A tyrosine on one of the target's helices lay within a site that also included small loop residues and charges of both signs. The target was the low molecular weight protein-tyrosine-phosphatase YwlE from Moorella, and the binder was a 63-residue helical miniprotein.

Target sequence: MPGILFVCTGNTCRSSMAAAIASHIKEERGLDIEIASAGLAAREGDPATPQAIQAVAAMGIDLQDHRARQVTGALVDDAGLILTMTRSHKEYLLQLYPDARGKTFTLKEYVRDGKEKPSPGEPREETGARAAAGRPPVDDDIPDPFGRPLEVYQATARELAELVGQALEKYAQDTHAANPAPSEG

Starting binder: QEYFEYFGLKEEDLDEEQLNMFREIINLEGREEARKIFRKIKKVKNPAKKNFFAFFLFRMLGQ

The two are predicted to dock like this:
């Protein structure tokens, strides 16, 4: 099954935690999905921050062996889905790799679109319609915990666990619908 | 600044165009200016400088 690539700035905080959480959840659920992560401005080989390691360790997840890596064309091409932590990450990634537009979303956007699908016949300008109807703008960003206390990393890890769990469910559903394989007893 | 050292750079390593980009990031006024600066960063050839500018801009945006 094609994999998911989680992307943030340095690949030491958000995307490293997201990928470790995704790897943990996919094994619990028996999902055959490859998980990777990278940064848009990484220093290759950096470990995850101590606070990120501590935050996911409290969830029973080991991040100690993580090593940061830079987003490359090969990583982008190999991914079936690219999930960024913020809109600015998505915009810069798509400036670098425009052909990835059809498989690149913010994590929040990807999870939300599975829950708020337009009904057949509704306009596709949904964001503008939300603002015009007085609804608040959608927040697609996961806050950067870098330089913040451990409690902020822990809150981020909890938010990531909820979103990543939903993203894995959606991605597995989307790909299994395209590749049904009946089991034979 | 610690970001220079993190990427193995010194301010004196920047040419005039790169120094102007550095000043644009420091004086960032909004997301539309940030999008324009990202387009300039995309064109930077040196990988360490490119990552320095991208890292710095993401930090100025709080992202």
């Amino acid at each position: 099954m094609p994999g998911i690539l989680f992307v943030c700035t340095g690949n030491t905080c958000r995307s490293s935690m997201a990928a470790a959480i995704a790897s943990h959840i996919k094994e619990e659920r028996g999902l055959d999905i490859e998980i990777a992560s990278a940064g848009l401005a990484a220093r290759e080989g950096d470990p995850a921050t101590p606070q990120a390691i501590q935050a996911v360790a409290a969830m029973g997840i080991d991040l100690q062996d993580h090593r940061a890596r830079q987003v490359t064309g090969a990583l982008v091409d190999d991914a079936g889905l690219i999930l960024t932590m913020t809109r600015s990450h998505k915009e810069y990634l798509l400036q670098l790799y425009p052909d990835a537009r059809g498989k690149t979303f913010t994590l929040k956007e990807y999870v939300r679109d599975g829950k708020e699908k337009p009904s057949p016949g509704e306009p596709r300008e949904e964001t503008g319609a939300r603002a015009a109807a007085g609804r608040p703008p959608v927040d697609d960003d996961i806050p950067d915990p870098f330089g913040r206390p451990l409690e902020v990393y822990q809150a981020t890890a909890r938010e990531l666990a909820e979103l990543v769990g939903q993203a894995l469910e959606k991605y597995a559903q989307d790909t299994h619908a395209a590749n049904p394989a009946p089991s034979e007893g | 600044q610690e970001y220079f050292e993190y990427f193995g750079l010194k301010e004196e390593d920047l040419d005039e165009e790169q120094l102007n980009m550095f000043r644009e990031i420091i004086n960032l006024e909004g997301r539309e200016e940030a999008r324009k600066i990202f387009r300039k960063i995309k064109k930077v050839k040196n990988p360490a400088k490119k990552n320095f500018f991208a890292f710095f801009l993401f930090r100025m945006l709080g992202q």

All structures and binding effects described here were predicted by computation, and none was measured. Edits refer to the binder, and each variant was compared with its parent, the best design up to that point.

## Variant 1

The edits were p.Tyr6Trp + p.Phe55Trp + p.Gln63Asn. Tyr6, in helix 1, contacted target Arg43 and Asp46; Phe55, in helix 4, rested on target Thr9 and Ala41; and terminal Gln63 hydrogen-bonded to target Thr9, Arg14, Thr86, Ser88 and Asp141. The variant showed poorer predicted binding and was dropped. Trp6 lost the Asp46 hydrogen bond, Trp55 lost Ala41, and Asn63 lost Ser88 and Asp141. The missing tyrosine hydroxyl and the shorter amide may both have contributed.

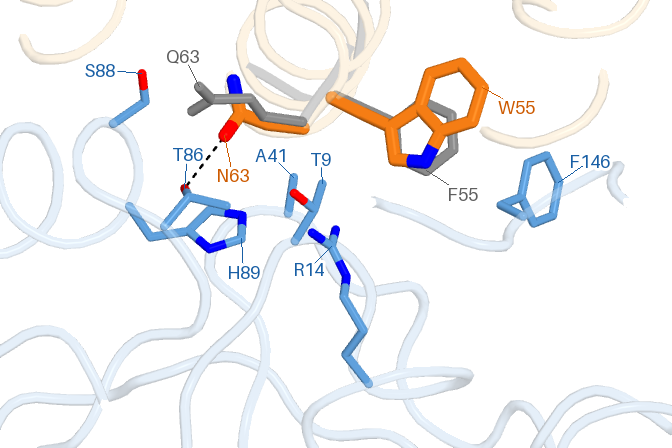
Edits p.Gln63Asn + p.Phe55Trp near target Thr9, Ala41, Thr86 and Ser88, with old side chains gray, new ones orange and target residues blue. Dashes in these pictures mark polar contacts in a single prediction; the description keeps to bonds found in a majority of the models.

## Variant 2

In p.Ile41Val + p.Asn51Arg, the first edit shortened a helix 3 side chain lying against target Tyr92. The second replaced a helix 4 amide that touched target Ala41 and hydrogen-bonded to Gln70 and the Ala42 backbone. The modelled complex appeared far less stable, so the parent stayed. Val41 still reached Tyr92, and Arg51 kept the Ala41 and Ala42 contacts but leaned on Gln70 without hydrogen-bonding. Arginine may have been too long for this niche.

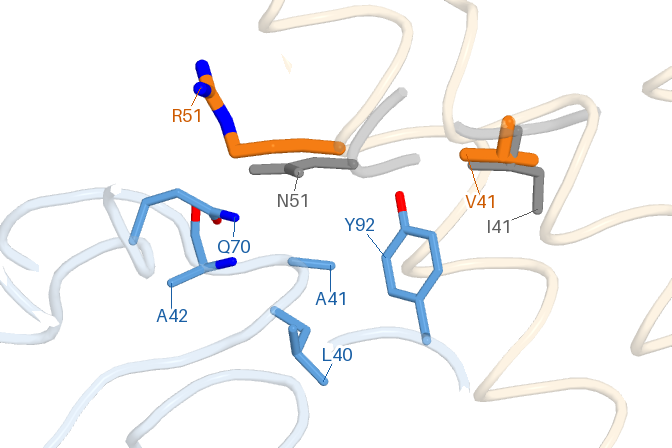
Edits p.Asn51Arg + p.Ile41Val beside target Ala41, Ala42, Gln70 and Tyr92.

## Variant 3

This variant carried p.Glu29Lys + p.Arg31Glu + p.Ile41Val. Loop residue Glu29 had no persistent partner, and Ile41 touched target Tyr92. Arg31, in helix 3, sat near target Arg87, hydrogen-bonded to Ser88 and formed a salt bridge with Asp141. The edits were predicted to impair binding severely and were discarded. No reliable pose emerged. Repulsion between Glu31 and Asp141 could have outweighed any attraction to Arg87.

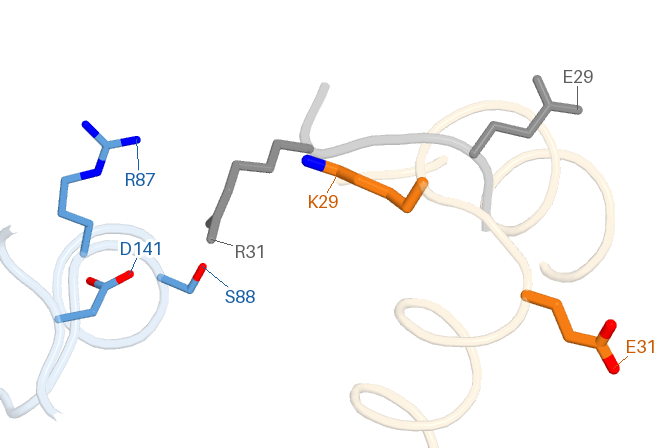
Edits p.Arg31Glu + p.Glu29Lys, overlaid on the parent's pose, with target Arg87, Ser88 and Asp141.

## Variant 4

Helix 4 received p.Phe55Asp + p.Arg59Leu. Phe55 covered target Thr9 and Ala41, while Arg59, though close to target Arg14, paired with Asp144 and lay against Phe146. Predicted binding was much poorer, and neither edit was kept. The binder could not be placed with confidence. Plausibly, aspartate was costly to bury on small uncharged residues, and leucine could not replace the salt bridge.

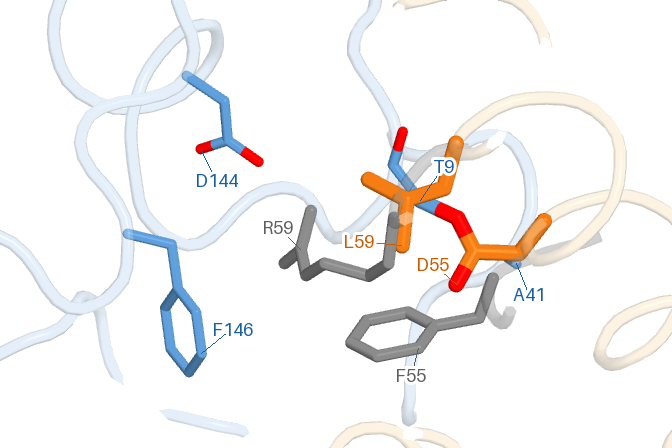
Edits p.Phe55Asp + p.Arg59Leu with target Thr9, Ala41, Asp144 and Phe146.

## Variant 5

The edits p.Arg35Asn + p.Lys50Asp replaced a helix 3 arginine salt-bridged to target Glu91 and a helix 4 lysine that grazed target Tyr92 and Leu96. With them, the predicted complex appeared far less stable, and the parent was retained. The docking geometry was uncertain. Short, neutral asparagine could not pair ionically with Glu91, a likely cost, although Asp50 may also have mattered.

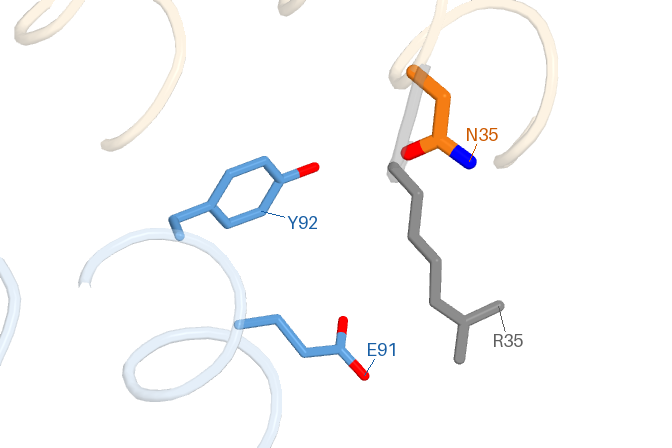
Edit p.Arg35Asn near target Glu91 and Tyr92.

## Variant 6

The pair p.Asn51Tyr + p.Phe55Leu altered both helix 4 residues resting on target Ala41. Asn51 also bonded to target Ala42 and Gln70, and Phe55 touched target Thr9. The pair was predicted to impair binding greatly and was set aside. Tyr51 lay against Ala41 and Gln70 without the hydrogen bonds, and Leu55 reached only Thr9. Bulk apparently compensated poorly for the amide, and leucine covered less than the ring had.

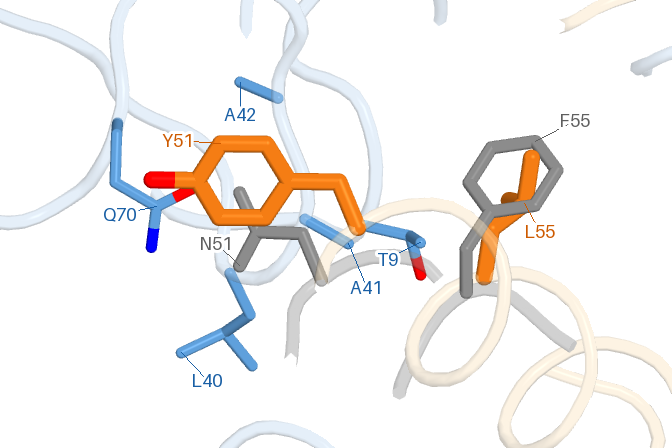
Edits p.Asn51Tyr + p.Phe55Leu with target Thr9, Ala41, Ala42 and Gln70.

## Variant 7

Here the edits were p.Phe7Asn + p.Phe58Ile. Phe7, in helix 1, only brushed target Ala41 and Ala42, whereas Phe58, in helix 4, nestled among target Thr9, Leu40, Ser88, His89 and Tyr92. The variant showed far poorer computed binding and was dropped. It had no dependable pose. Branched isoleucine probably fitted badly where a flat ring had sat, and losing Phe7 may have disturbed the binder's fold.

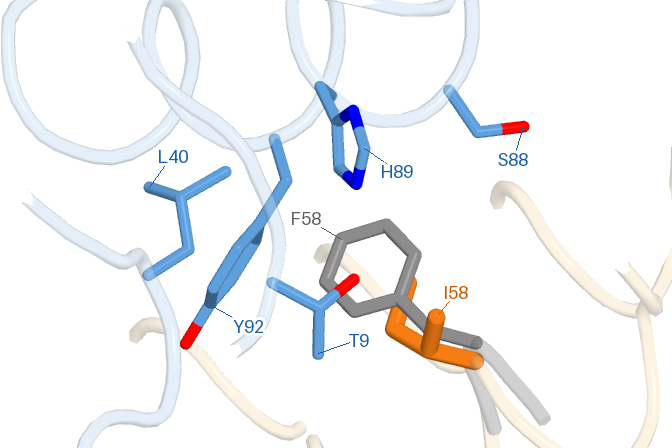
Edit p.Phe58Ile, overlaid on the parent's pose, among target Thr9, Leu40, Ser88, His89 and Tyr92.

## Variant 8

This variant combined p.Phe7His + p.Arg35Glu + p.Phe58Tyr. Phe7 skimmed target Ala41 and Ala42, Arg35 paired with target Glu91, and Phe58 occupied the pocket between target Leu40 and His89. The modelled complex appeared much less stable, leaving the parent in place. No convincing arrangement was found. Glu35 would have faced a like charge, and the pocket may have lacked room for a hydroxyl, but these effects were not separated.

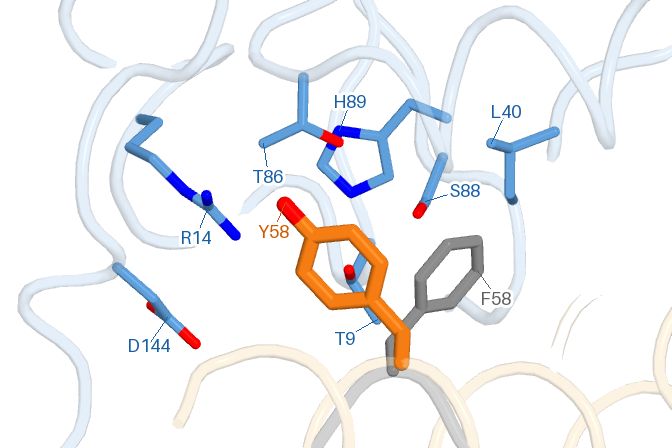
Edit p.Phe58Tyr, overlaid on the parent's pose, near target Thr9, Leu40, Ser88 and His89.

## Variant 9

The edits were p.Arg35Asp + p.Phe38Trp + p.Arg59His. The arginines formed salt bridges with target Glu91 and Asp144, respectively, and Phe38, in helix 3, lay against target Tyr92. Together the edits were expected to weaken binding sharply, and none was kept. The pose was unresolved. Removing positive charge opposite both acids was a likely cause, which left the effect of the larger ring unknown.

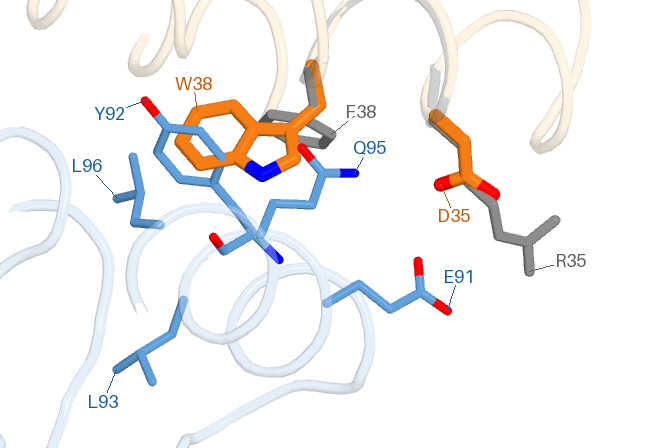
Edits p.Phe38Trp + p.Arg35Asp, overlaid on the parent's pose, with target Glu91, Tyr92 and Gln95.

## Variant 10

In p.Lys42Glu + p.Phe55Arg, the replaced residues were a helix 3 lysine lying along target Gln95 and Leu96 and the ring over target Thr9 and Ala41. The variant showed much poorer predicted binding and was discarded. Glu42 kept only Leu96, and Arg55 only Thr9. Binder Phe7 gained contact with target Arg43, but hydrogen bonds from the binder's Arg39 backbone to target Gln95 and its Asn51 to target Gln70 disappeared. The new charges may have unsettled the wider interface.

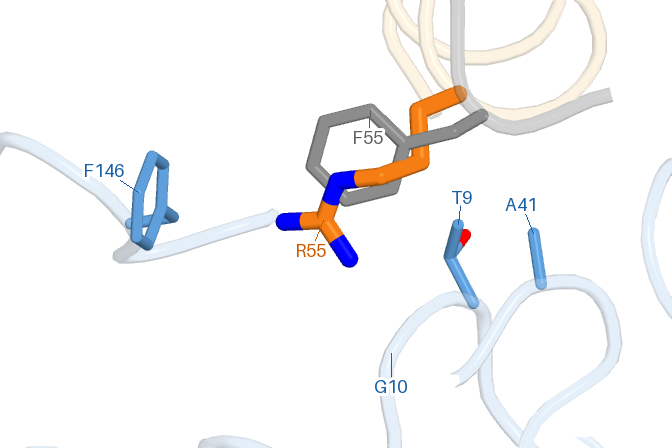
Edit p.Phe55Arg near target Thr9, Gly10, Ala41 and Phe146.

## Variant 11

This variant carried p.Phe22Tyr + p.Lys50Gln + p.Phe55Tyr. Phe22, in helix 2, had no lasting target contact, Lys50 grazed target Tyr92 and Leu96, and Phe55 rested on target Thr9 and Ala41. The predicted complex appeared more stable, and the variant became the parent. Tyr22 and Gln50 gained no partners. Unlike tryptophan, leucine or arginine, Tyr55 preserved both contacts, suggesting that a six-membered aromatic ring suited this surface. The contacts did not explain the gain or single out an edit.

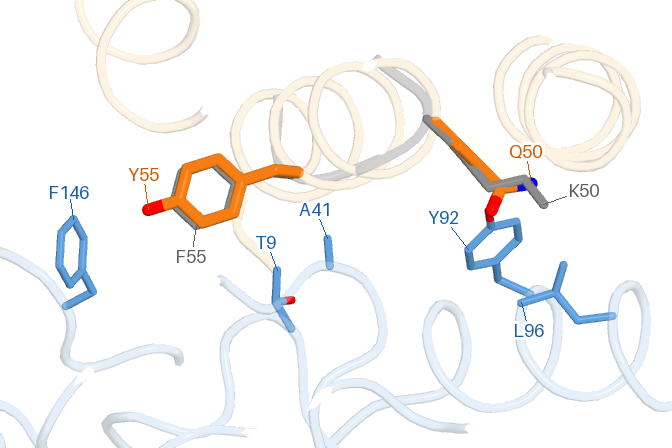
Edits p.Phe55Tyr + p.Lys50Gln with target Thr9, Ala41, Tyr92 and Leu96.

## Variant 12

The edits p.Leu57Thr + p.Met60Arg made two helix 4 positions more polar; neither old residue steadily touched the target. The pair was predicted to improve binding and was carried forward into the new parent. Thr57 and Arg60 also stayed clear of the target, and binder Gln63 stopped resting against target Ser88. The contacts offered no explanation, although an indirect effect on the helix was possible.

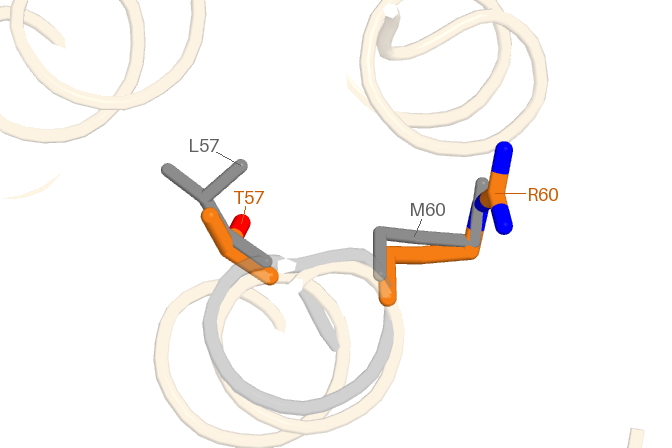
Edits p.Leu57Thr + p.Met60Arg, with no target residue near enough to be drawn.

## Variant 13

The pair p.Glu12Ser + p.Phe38Leu changed a loop residue with no regular partner and the helix 3 ring against target Tyr92. The variant showed poorer predicted binding and was not kept. Ser12 remained uninvolved, and Leu38 still touched Tyr92. Leucine may have matched the tyrosine ring less well than phenylalanine, though a contribution from Ser12 could not be excluded.

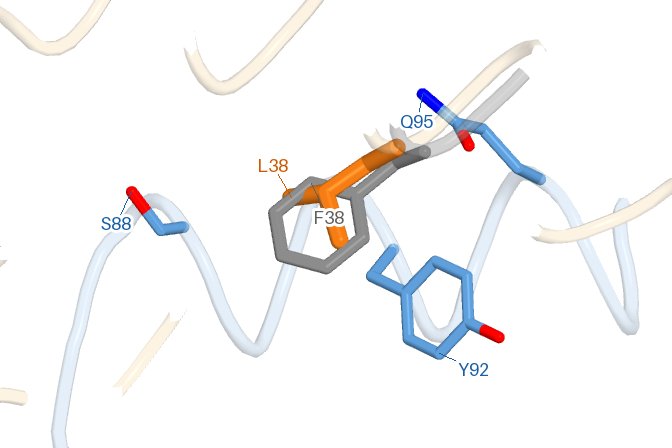
Edit p.Phe38Leu near target Ser88, Tyr92 and Gln95.

## Variant 14

The edits were p.Phe38Leu + p.Asn51Tyr + p.Leu61Pro. Phe38 contacted target Tyr92, Asn51 engaged target Ala41, Ala42 and Gln70, and Leu61, late in helix 4, lightly touched target Ser88. The modelled complex appeared far less stable, so the parent stayed. No trustworthy pose was obtained. Tyr51 probably forfeited the amide's hydrogen bonds again, and proline may have distorted the helix leading to Gln63.

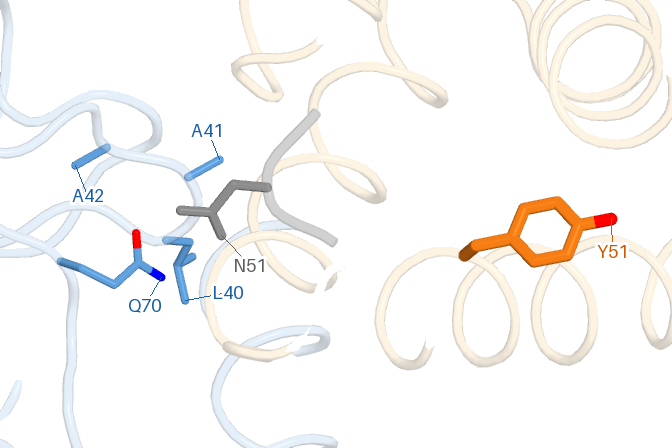
Edit p.Asn51Tyr, overlaid on the parent's pose, with target Leu40, Ala41, Ala42 and Gln70.

## Variant 15

The parent received p.Ile41Val + p.Asn51Arg. Ile41 lay against target Tyr92, and Asn51 touched target Ala41 while bonding to Ala42 and Gln70. The pair was predicted to impair binding severely and was discarded. Unlike in variant 2, it gave no credible pose. The repeated setback suggested that at least one original side chain mattered in both parents.

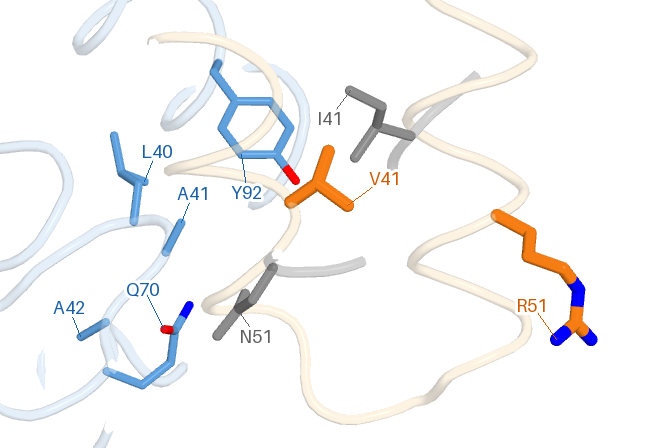
Edits p.Asn51Arg + p.Ile41Val, overlaid on the parent's pose, with target Ala41, Ala42, Gln70 and Tyr92.

## Final design and target preferences

The best design was variant 12, carrying p.Phe22Tyr + p.Lys50Gln + p.Phe55Tyr + p.Leu57Thr + p.Met60Arg. Its interface was confidently modelled, and its predicted binding was far better than that of the starting binder.

Final binder: QEYFEYFGLKEEDLDEEQLNMYREIINLEGREEARKIFRKIKKVKNPAKQNFFAYFTFRRLGQ

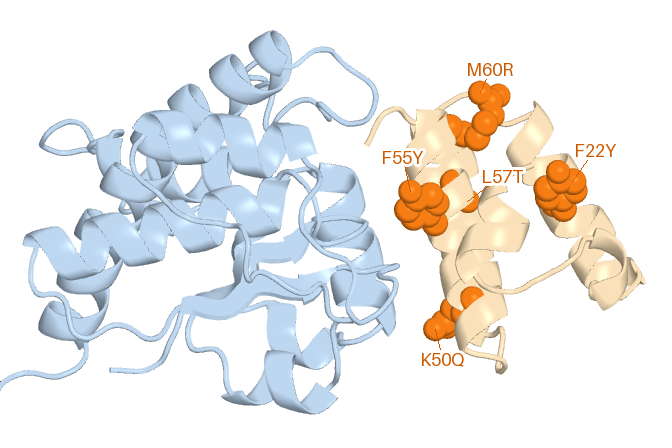
The final complex, with the target pale blue, the binder pale orange and side chains differing from the start as orange spheres.

Because edits always came in groups, preferences at individual positions remained inferences. The predictions favored a nonpolar core from binder helices 3 and 4: Phe58 in the pocket lined by target Thr9, Leu40, Ser88, His89 and Tyr92, with Phe38, Ile41 and Ala54 against that tyrosine. Binder position 55 was best served by tyrosine or phenylalanine spanning target Thr9 and Ala41.

Around this core, the predictions favored binder arginines at 31, 35 and 59, facing target Asp141, Glu91 and Asp144, respectively. They also favored the binder's short Asn51 amide at target Ala42 and Gln70, its Tyr6 at target Arg43 and Asp46, and its Gln63 beside target Thr86. Polar replacements were accommodated at binder positions with little or no target contact, namely 22, 50, 57 and 60, although the variant with Asp50 fared badly. The changes to avoid, on these predictions, were removing or reversing the interface arginines' charge, enlarging Asn51, placing a charge at 55, and reshaping the rings at 38 and 58.